The target is a DUF6894 domain-containing protein from Bradyrhizobium erythrophlei, possibly just one domain of it. Its site combines a helix face, neighbouring strands and loops. The binder is a nanobody, numbered sequentially along its chain.

Target sequence: MQKFFFDMKDGVPLRDSVGLEFKTNADAIAHCKVLAQHFRDESLRDDQDLEISVVNALGREIHRQFVHRE

Starting nanobody: QVQLVESGGGLAQAGGSLRLSCAASGRTSDIKIVAWFRQPPGKEREFVAAGTSNLRSAYYADSVKGRFTISRDNAKNTVYLQMNSLKPEDTAVYYCAAMTVDYRKPNFEYDYWGQGTQVTVSS

The two are predicted to dock like this:
Amino acid sequence: MQKFFFDMKDGVPLRDSVGLEFKTNADAIAHCKVLAQHFRDESLRDDQDLEISVVNALGREIHRQFVHRE
Amino acid sequence: QVQLVESGGGLAQAGGSLRLSCAASGRTSDIKIVAWFRQPPGKEREFVAAGTSNLRSAYYADSVKGRFTISRDNAKNTVYLQMNSLKPEDTAVYYCAAMTVDYRKPNFEYDYWGQGTQVTVSS
């Protein structure tokens, strides 16, 4: 199990201070997609520049995606 | 404020199927992400499946992909884990978990956990 952090940015960065444990990078990236879908479904934080970054325990960003655009 | 109760565990043969249920009560409208975790004997708890509460998006650990399916019944506030093609390696206590996601706070953790249900798969 490794810990991953899901940082958000919509002009002002919001760092994930808690994190979640996943066995693989692929599992953490998949979780990022679930988070993005939640924000799309709820019409929350609808800034087209909203991003989520997946950061591993060593501080390395392993994935980044926009919430409201591809 | 949210209570989660798992059921449906038990003994199965390898290749068999089980369906787990996770009944939610209380302030269930606050739940945004639902998940299943499991803890094999003598090992750390590991991720199994998760999705948005409406299940428009769902994902699975590689070890269960294609065999397990997360689903829900909106009328009953109940999330299911359909487990097919069971293997002895699937033996574990299975937990459902729920996350309230608040875009104003800087963390994403599962806030509510059930007590767990035992699944045992014999070879």

All structures and binding effects here are model predictions, not experimental measurements. Each trial changes residues of the current lead, initially the starting nanobody, and is compared with it.

## Trial 1: Position 31

I31 in CDR1 has no steady contact with the target. What does I31->S do?

Prediction: The variant is more likely to bind and becomes the current lead. S31 hydrogen-bonds to target E42, although binder K32 loosens from target H38. A small polar group probably suits this acidic neighbour better than isoleucine does.

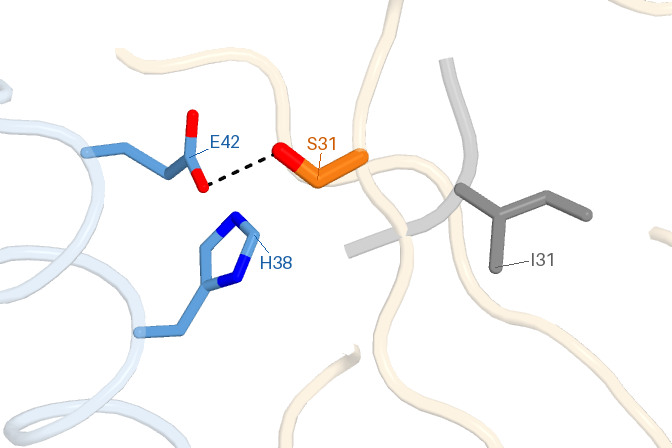
I31->S near target H38 and E42, with the old binder laid onto the new pose, the old side chain gray, the new orange and the target's residues blue. Dashes in these pictures mark polar contacts in a single prediction; the text goes by what most predictions agree on, which may be fewer bonds.

## Trial 2: Position 59

Y59 in CDR2 rests against target A30, K33 and V34. How does Y59->W fare?

Prediction: Binding is far less likely, and the model cannot place the binder reliably. The larger ring may not fit against the helix.

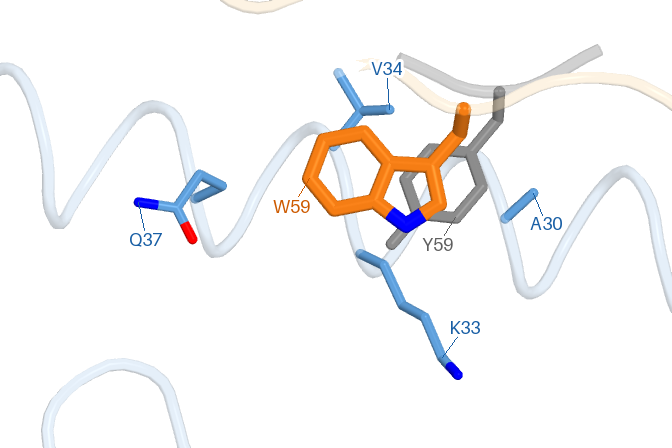
Y59->W beside target A30, K33, V34 and Q37.

## Trial 3: Positions 33, 57 and 103

I33 (CDR1) touches target V34, L35 and H38, and S57 (CDR2) touches target Q37. Y103 (CDR3) meets target F39, L44 and R45, with a backbone hydrogen bond to the last. What follows from I33->T + S57->Y + Y103->F?

Prediction: This design is much less likely to bind, with no dependable pose. Threonine may cover the helix's hydrophobic face poorly, but no single change can be blamed.

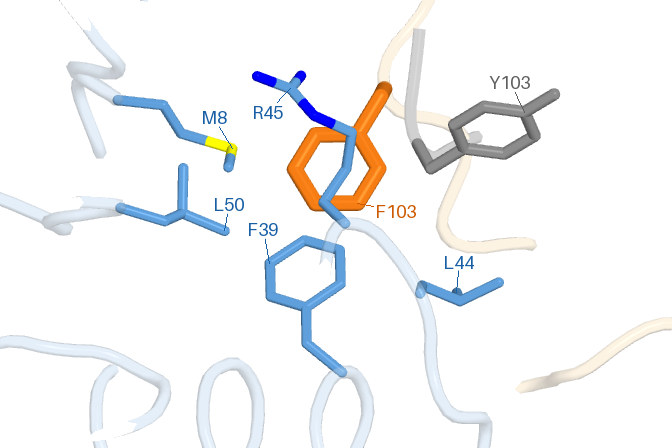
Y103->F with target F39, L44 and R45.

## Trial 4: Position 51

G51 in CDR2 only grazes target V34. What about G51->L?

Prediction: The chance of binding falls sharply, and the pose becomes uncertain. There may be too little room for leucine.

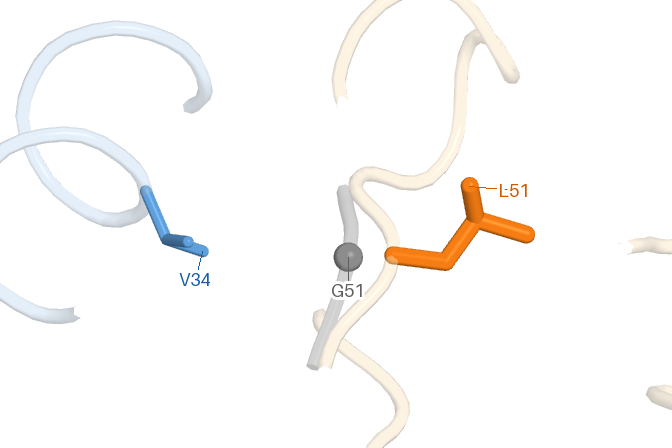
G51->L beside target V34.

## Trial 5: Positions 32, 51 and 110

K32 (CDR1) brushes target H38 and G51 brushes target V34. Y110 (CDR3) lies against target L20 and hydrogen-bonds to target H31. How does K32->L + G51->V + Y110->I compare?

Prediction: It is far less likely to bind, and no trustworthy pose emerges. Crowding at 51 would fit trial 4, though either other change could contribute.

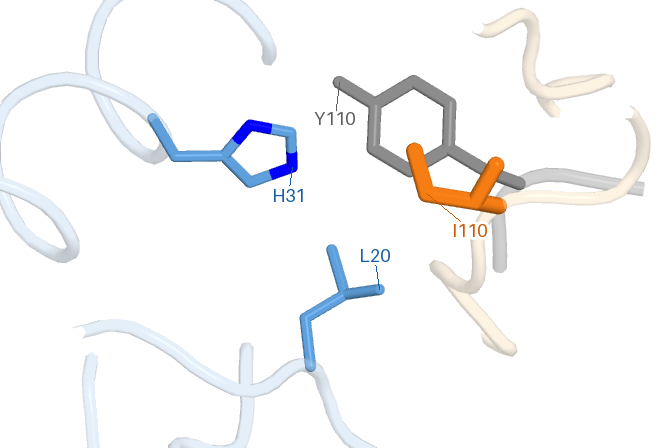
Y110->I near target L20 and H31.

## Trial 6: Positions 103 and 105

In CDR3, Y103 contacts target F39, L44 and R45, while K105 has no steady partner. What does Y103->R + K105->Y bring?

Prediction: Binding becomes more likely, and both changes enter the current lead. R103 keeps target F39 and L44, loses the bond to target R45 and forms salt bridges with target E42 and D47. Y105 makes no steady contact. Elsewhere, binder Y59 gains a hydrogen bond to target H31, and binder S31 loses its bond to target E42. Arginine plausibly suits a hydrophobic patch with an acidic rim, but its effect is not isolated.

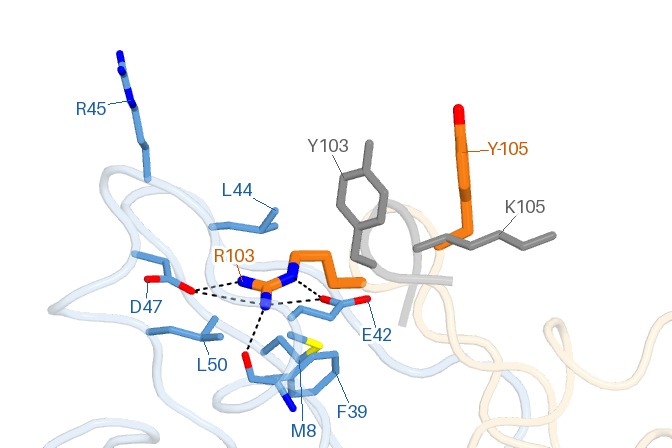
Y103->R + K105->Y with target F39, E42, L44 and D47.

## Trial 7: Positions 52, 57 and 103

T52 (CDR2) and S57 both touch target V34 and Q37, with T52 also reaching target H38. R103 holds its salt bridges. What happens with T52->Q + S57->K + R103->L?

Prediction: The model finds binding much less likely and settles on no reliable pose. Leucine cannot form those bridges, and the longer CDR2 side chains may also crowd the helix.

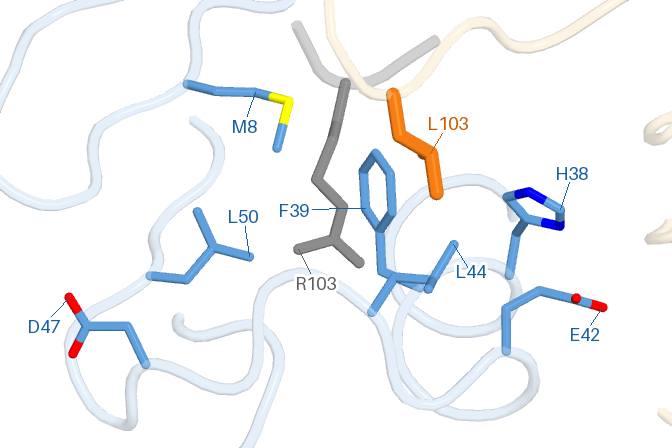
R103->L among target F39, E42, L44 and D47.

## Trial 8: Position 108

F108 in CDR3 sits among target F6, M8, L35 and F39. How does F108->M fare?

Prediction: The variant is more likely to bind and takes over as the current lead. M108 keeps target F6 and L35, trades target M8 and F39 for D16, G19 and L20, and makes a backbone hydrogen bond to target D16. A flexible hydrophobic chain may let the loop settle better than a rigid ring does.

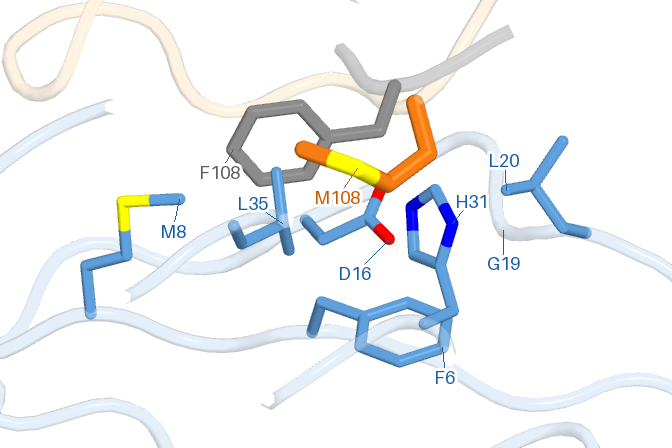
M108 replacing F108 among target F6, D16, G19, L20 and L35.

## Trial 9: Positions 31, 57 and 106

S31 now only skims target H38 and E42, S57 touches target V34 and Q37, and P106 (CDR3) lies on target M8 and L14. What does S31->K + S57->K + P106->I do?

Prediction: The design is less likely to bind. K31 stays peripheral, K57 adds target K33 and I106 adds target D16, while binder Y59 loses its bond to target H31. Neighbouring positive charges or a looser loop without proline could be responsible.

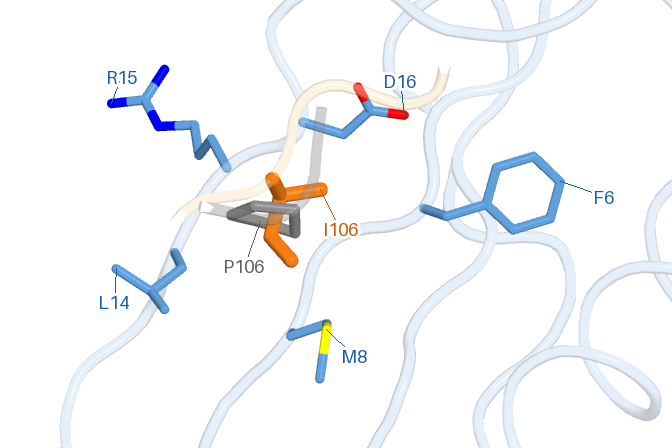
P106->I beside target M8, L14 and D16.

## Trial 10: Positions 57 and 106

With S57 against the target helix and P106 against target M8 and L14, what comes of S57->F + P106->T?

Prediction: Binding is far less likely. Both positions keep their partners, F57 adds target K33, and T106 hydrogen-bonds to the backbone of target R15. Binder Y59 again loses its hydrogen bond. The contacts hardly explain so large a drop; bulk at 57 and the missing proline are both suspects.

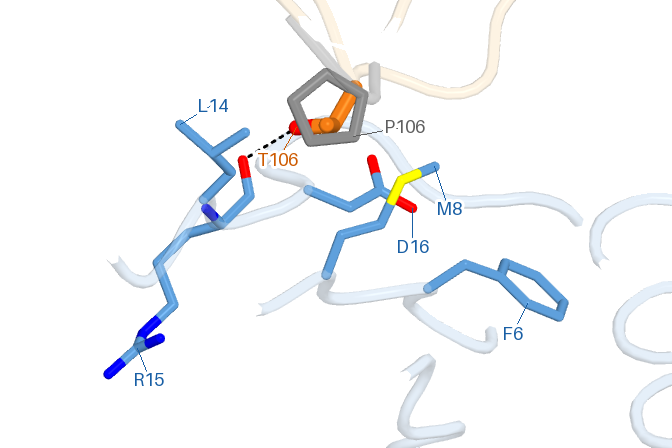
P106->T near target M8, L14 and R15.

## Trial 11: Positions 34, 55 and 109

V34 (the binder's CDR1) and L55 (CDR2) have no steady target contact, and E109 (CDR3) grazes target V18. How does V34->M + L55->M + E109->K compare?

Prediction: It is less likely to bind. None of them gains a partner, while binder Y59 and N107 lose hydrogen bonds to target H31 and S17. The effect may be indirect, through loop shape.

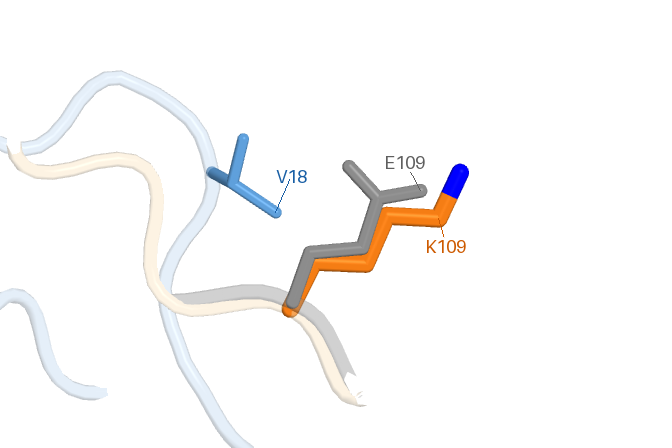
E109->K beside target V18.

## Trial 12: Position 59

Y59 now touches target F22, A30, H31 and V34, hydrogen-bonding to H31. What about Y59->T?

Prediction: Binding is about as likely as before, and the current lead stays. T59 keeps only target A30 and V34, while binder F47 picks up target F22, perhaps compensating for the ring.

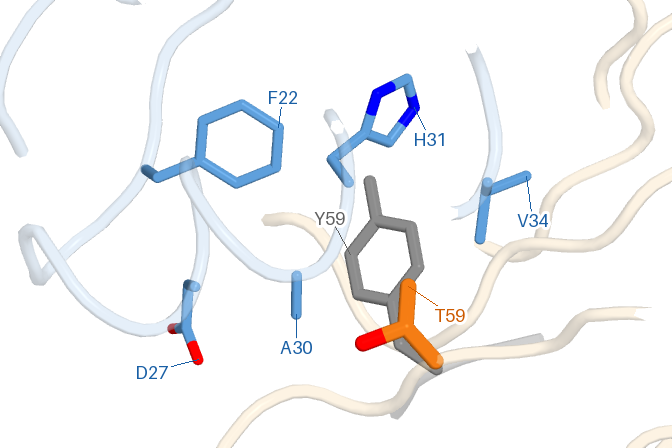
Y59->T with target F22, A30, H31 and V34.

## Trial 13: Positions 54 and 107

N54 (CDR2) hydrogen-bonds to target D41. N107 (CDR3) hydrogen-bonds to target S17 and touches target V18. What follows from N54->S + N107->G?

Prediction: The likelihood of binding drops. S54 preserves its bond, but G107 only skims the target loop. Losing the side chain at 107 is the likelier cause, though it is not tested alone.

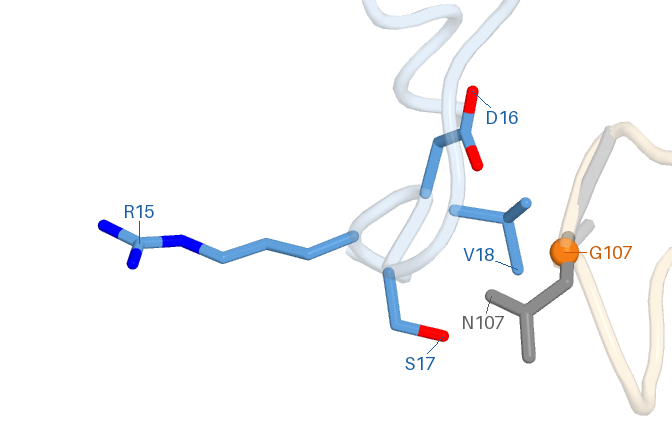
N107->G beside target D16, S17 and V18.

## Trial 14: Position 110

Y110 rests on target L20. What does Y110->K do?

Prediction: This variant is much less likely to bind. K110 finds no steady partner, the pose shifts, and binder Y59 loses target F22 and its bond to target H31. The aromatic ring probably helps seat CDR3 on a hydrophobic surface that suits lysine poorly.

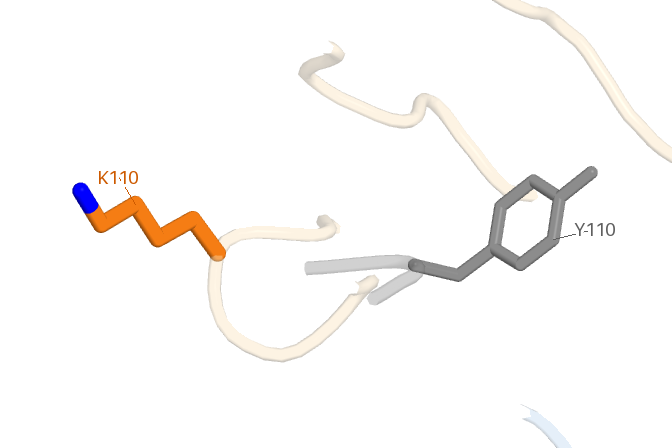
Y110->K, with the old binder laid onto the new pose and no target residue close enough to draw.

## Trial 15: Position 59

Y59 touches target F22, A30, H31 and V34 and hydrogen-bonds to H31. How does Y59->F fare?

Prediction: By the model, binding is less likely. F59 keeps the same neighbours without the hydrogen bond. Since threonine also lacks that bond and is tolerated, a ring here may be worth its bulk only with the hydroxyl.

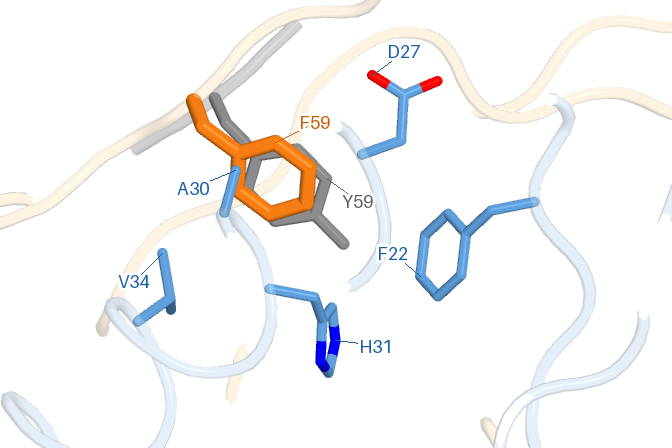
Y59->F against target F22, A30, H31 and V34.

## Trial 16: Position 58

A58 in CDR2 makes only glancing contact with target V34. What comes of A58->N?

Prediction: The chance of binding is essentially unchanged, and A58 stays. N58 is just as peripheral, which probably explains the tolerance.

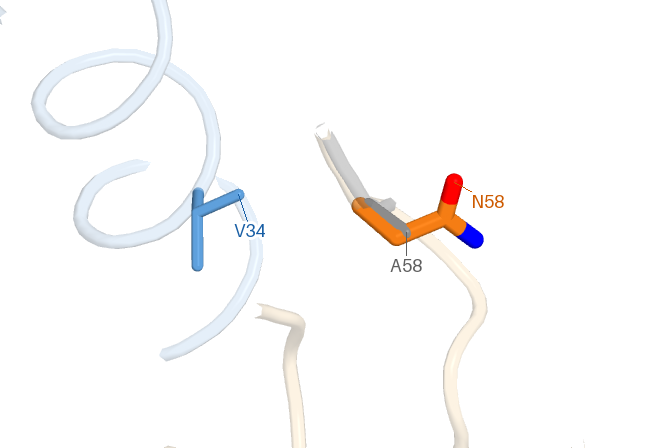
A58->N near target V34.

## Trial 17: Position 59

Y59 lies against target F22, A30, H31 and V34. What happens with Y59->K?

Prediction: Binding becomes far less likely, with no convincing pose. A positive charge may sit badly on this largely hydrophobic patch near target K33.

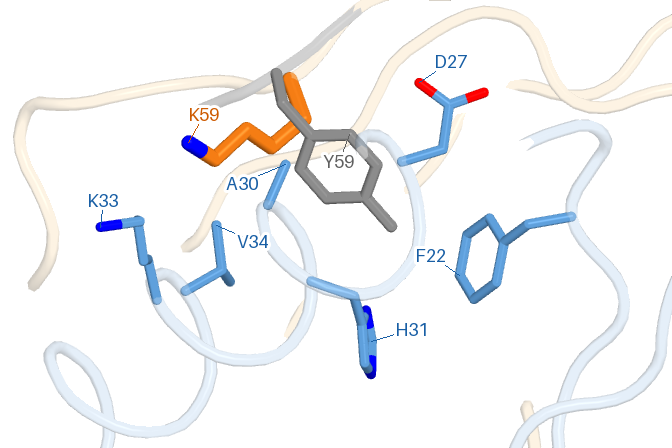
Y59->K, laid onto the earlier design's pose, near target F22, A30, H31, K33 and V34.

## Trial 18: Positions 31, 59 and 107

S31 skims target H38 and E42, Y59 hydrogen-bonds to target H31 on the helix, and N107 hydrogen-bonds to target S17 and touches target V18. What does S31->V + Y59->G + N107->K bring?

Prediction: The design is more likely to bind and becomes the current lead. V31 has no steady contact, G59 grazes target A30 and V34, and K107 keeps target V18 without the hydrogen bonds. Binder K32 regains target H38, and framework E44 and E46 reach target M1. Less bulk at 59 may let the binder settle differently, but the contacts do not clearly explain the gain, and no change earns the credit alone.

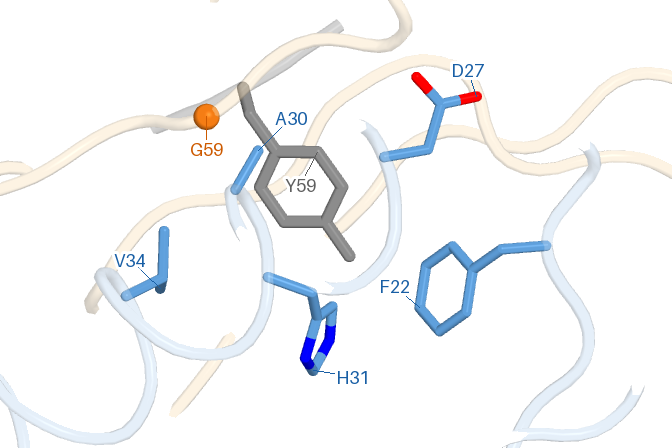
Y59->G beside target F22, A30, H31 and V34.

## Trial 19: Position 101

V101 in CDR3 touches target L35, H38 and F39. How does V101->I compare?

Prediction: It is about equally likely to bind, so V101 stays. I101 keeps target H38 and F39 but not L35; the extra carbon apparently adds little.

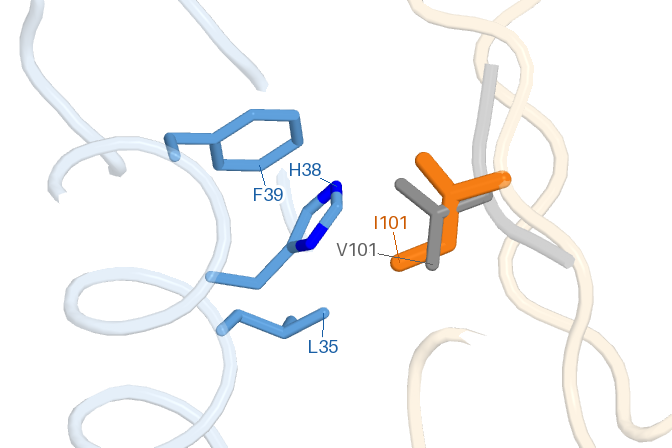
V101->I with target L35, H38 and F39.

## What the predictions favor

The best design comes from trial 18 and is predicted, with a confident interface, to be far more likely to bind than the start. It carries I31->V + Y59->G + Y103->R + K105->Y + N107->K + F108->M.

Final nanobody: QVQLVESGGGLAQAGGSLRLSCAASGRTSDVKIVAWFRQPPGKEREFVAAGTSNLRSAGYADSVKGRFTISRDNAKNTVYLQMNSLKPEDTAVYYCAAMTVDRRYPKMEYDYWGQGTQVTVSS

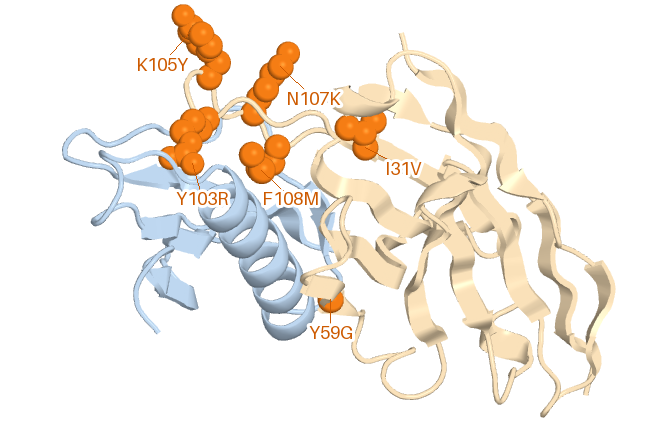
The final complex, with the target pale blue, the binder pale orange and side chains that differ from the start as orange spheres.

The predictions favor hydrophobic contact at the centre of the site. In the binder's CDR3, that means flexible M108 against target F6, L20 and L35, aromatic Y110 on target L20 and H31, and valine or isoleucine at 101 on target H38 and F39. Binder I33 covers target V34 and L35, and binder P106 covers target M8 and L14, though neither is tested alone.

Around that centre, the favored design pairs opposite charges: binder R103 with target E42 and D47, binder R56 with target D41, and binder E46 with target K23.

Against the helix, the predictions favor a compact CDR2, with glycine at 51 and small residues at 52 and 57. Position 59 accepts tyrosine, threonine or, alongside other changes, glycine. They disfavor leucine at 51, lysine at 110, and tryptophan, lysine or phenylalanine at 59. Designs that enlarge 57 or replace P106 also fare worse, though always with other changes present.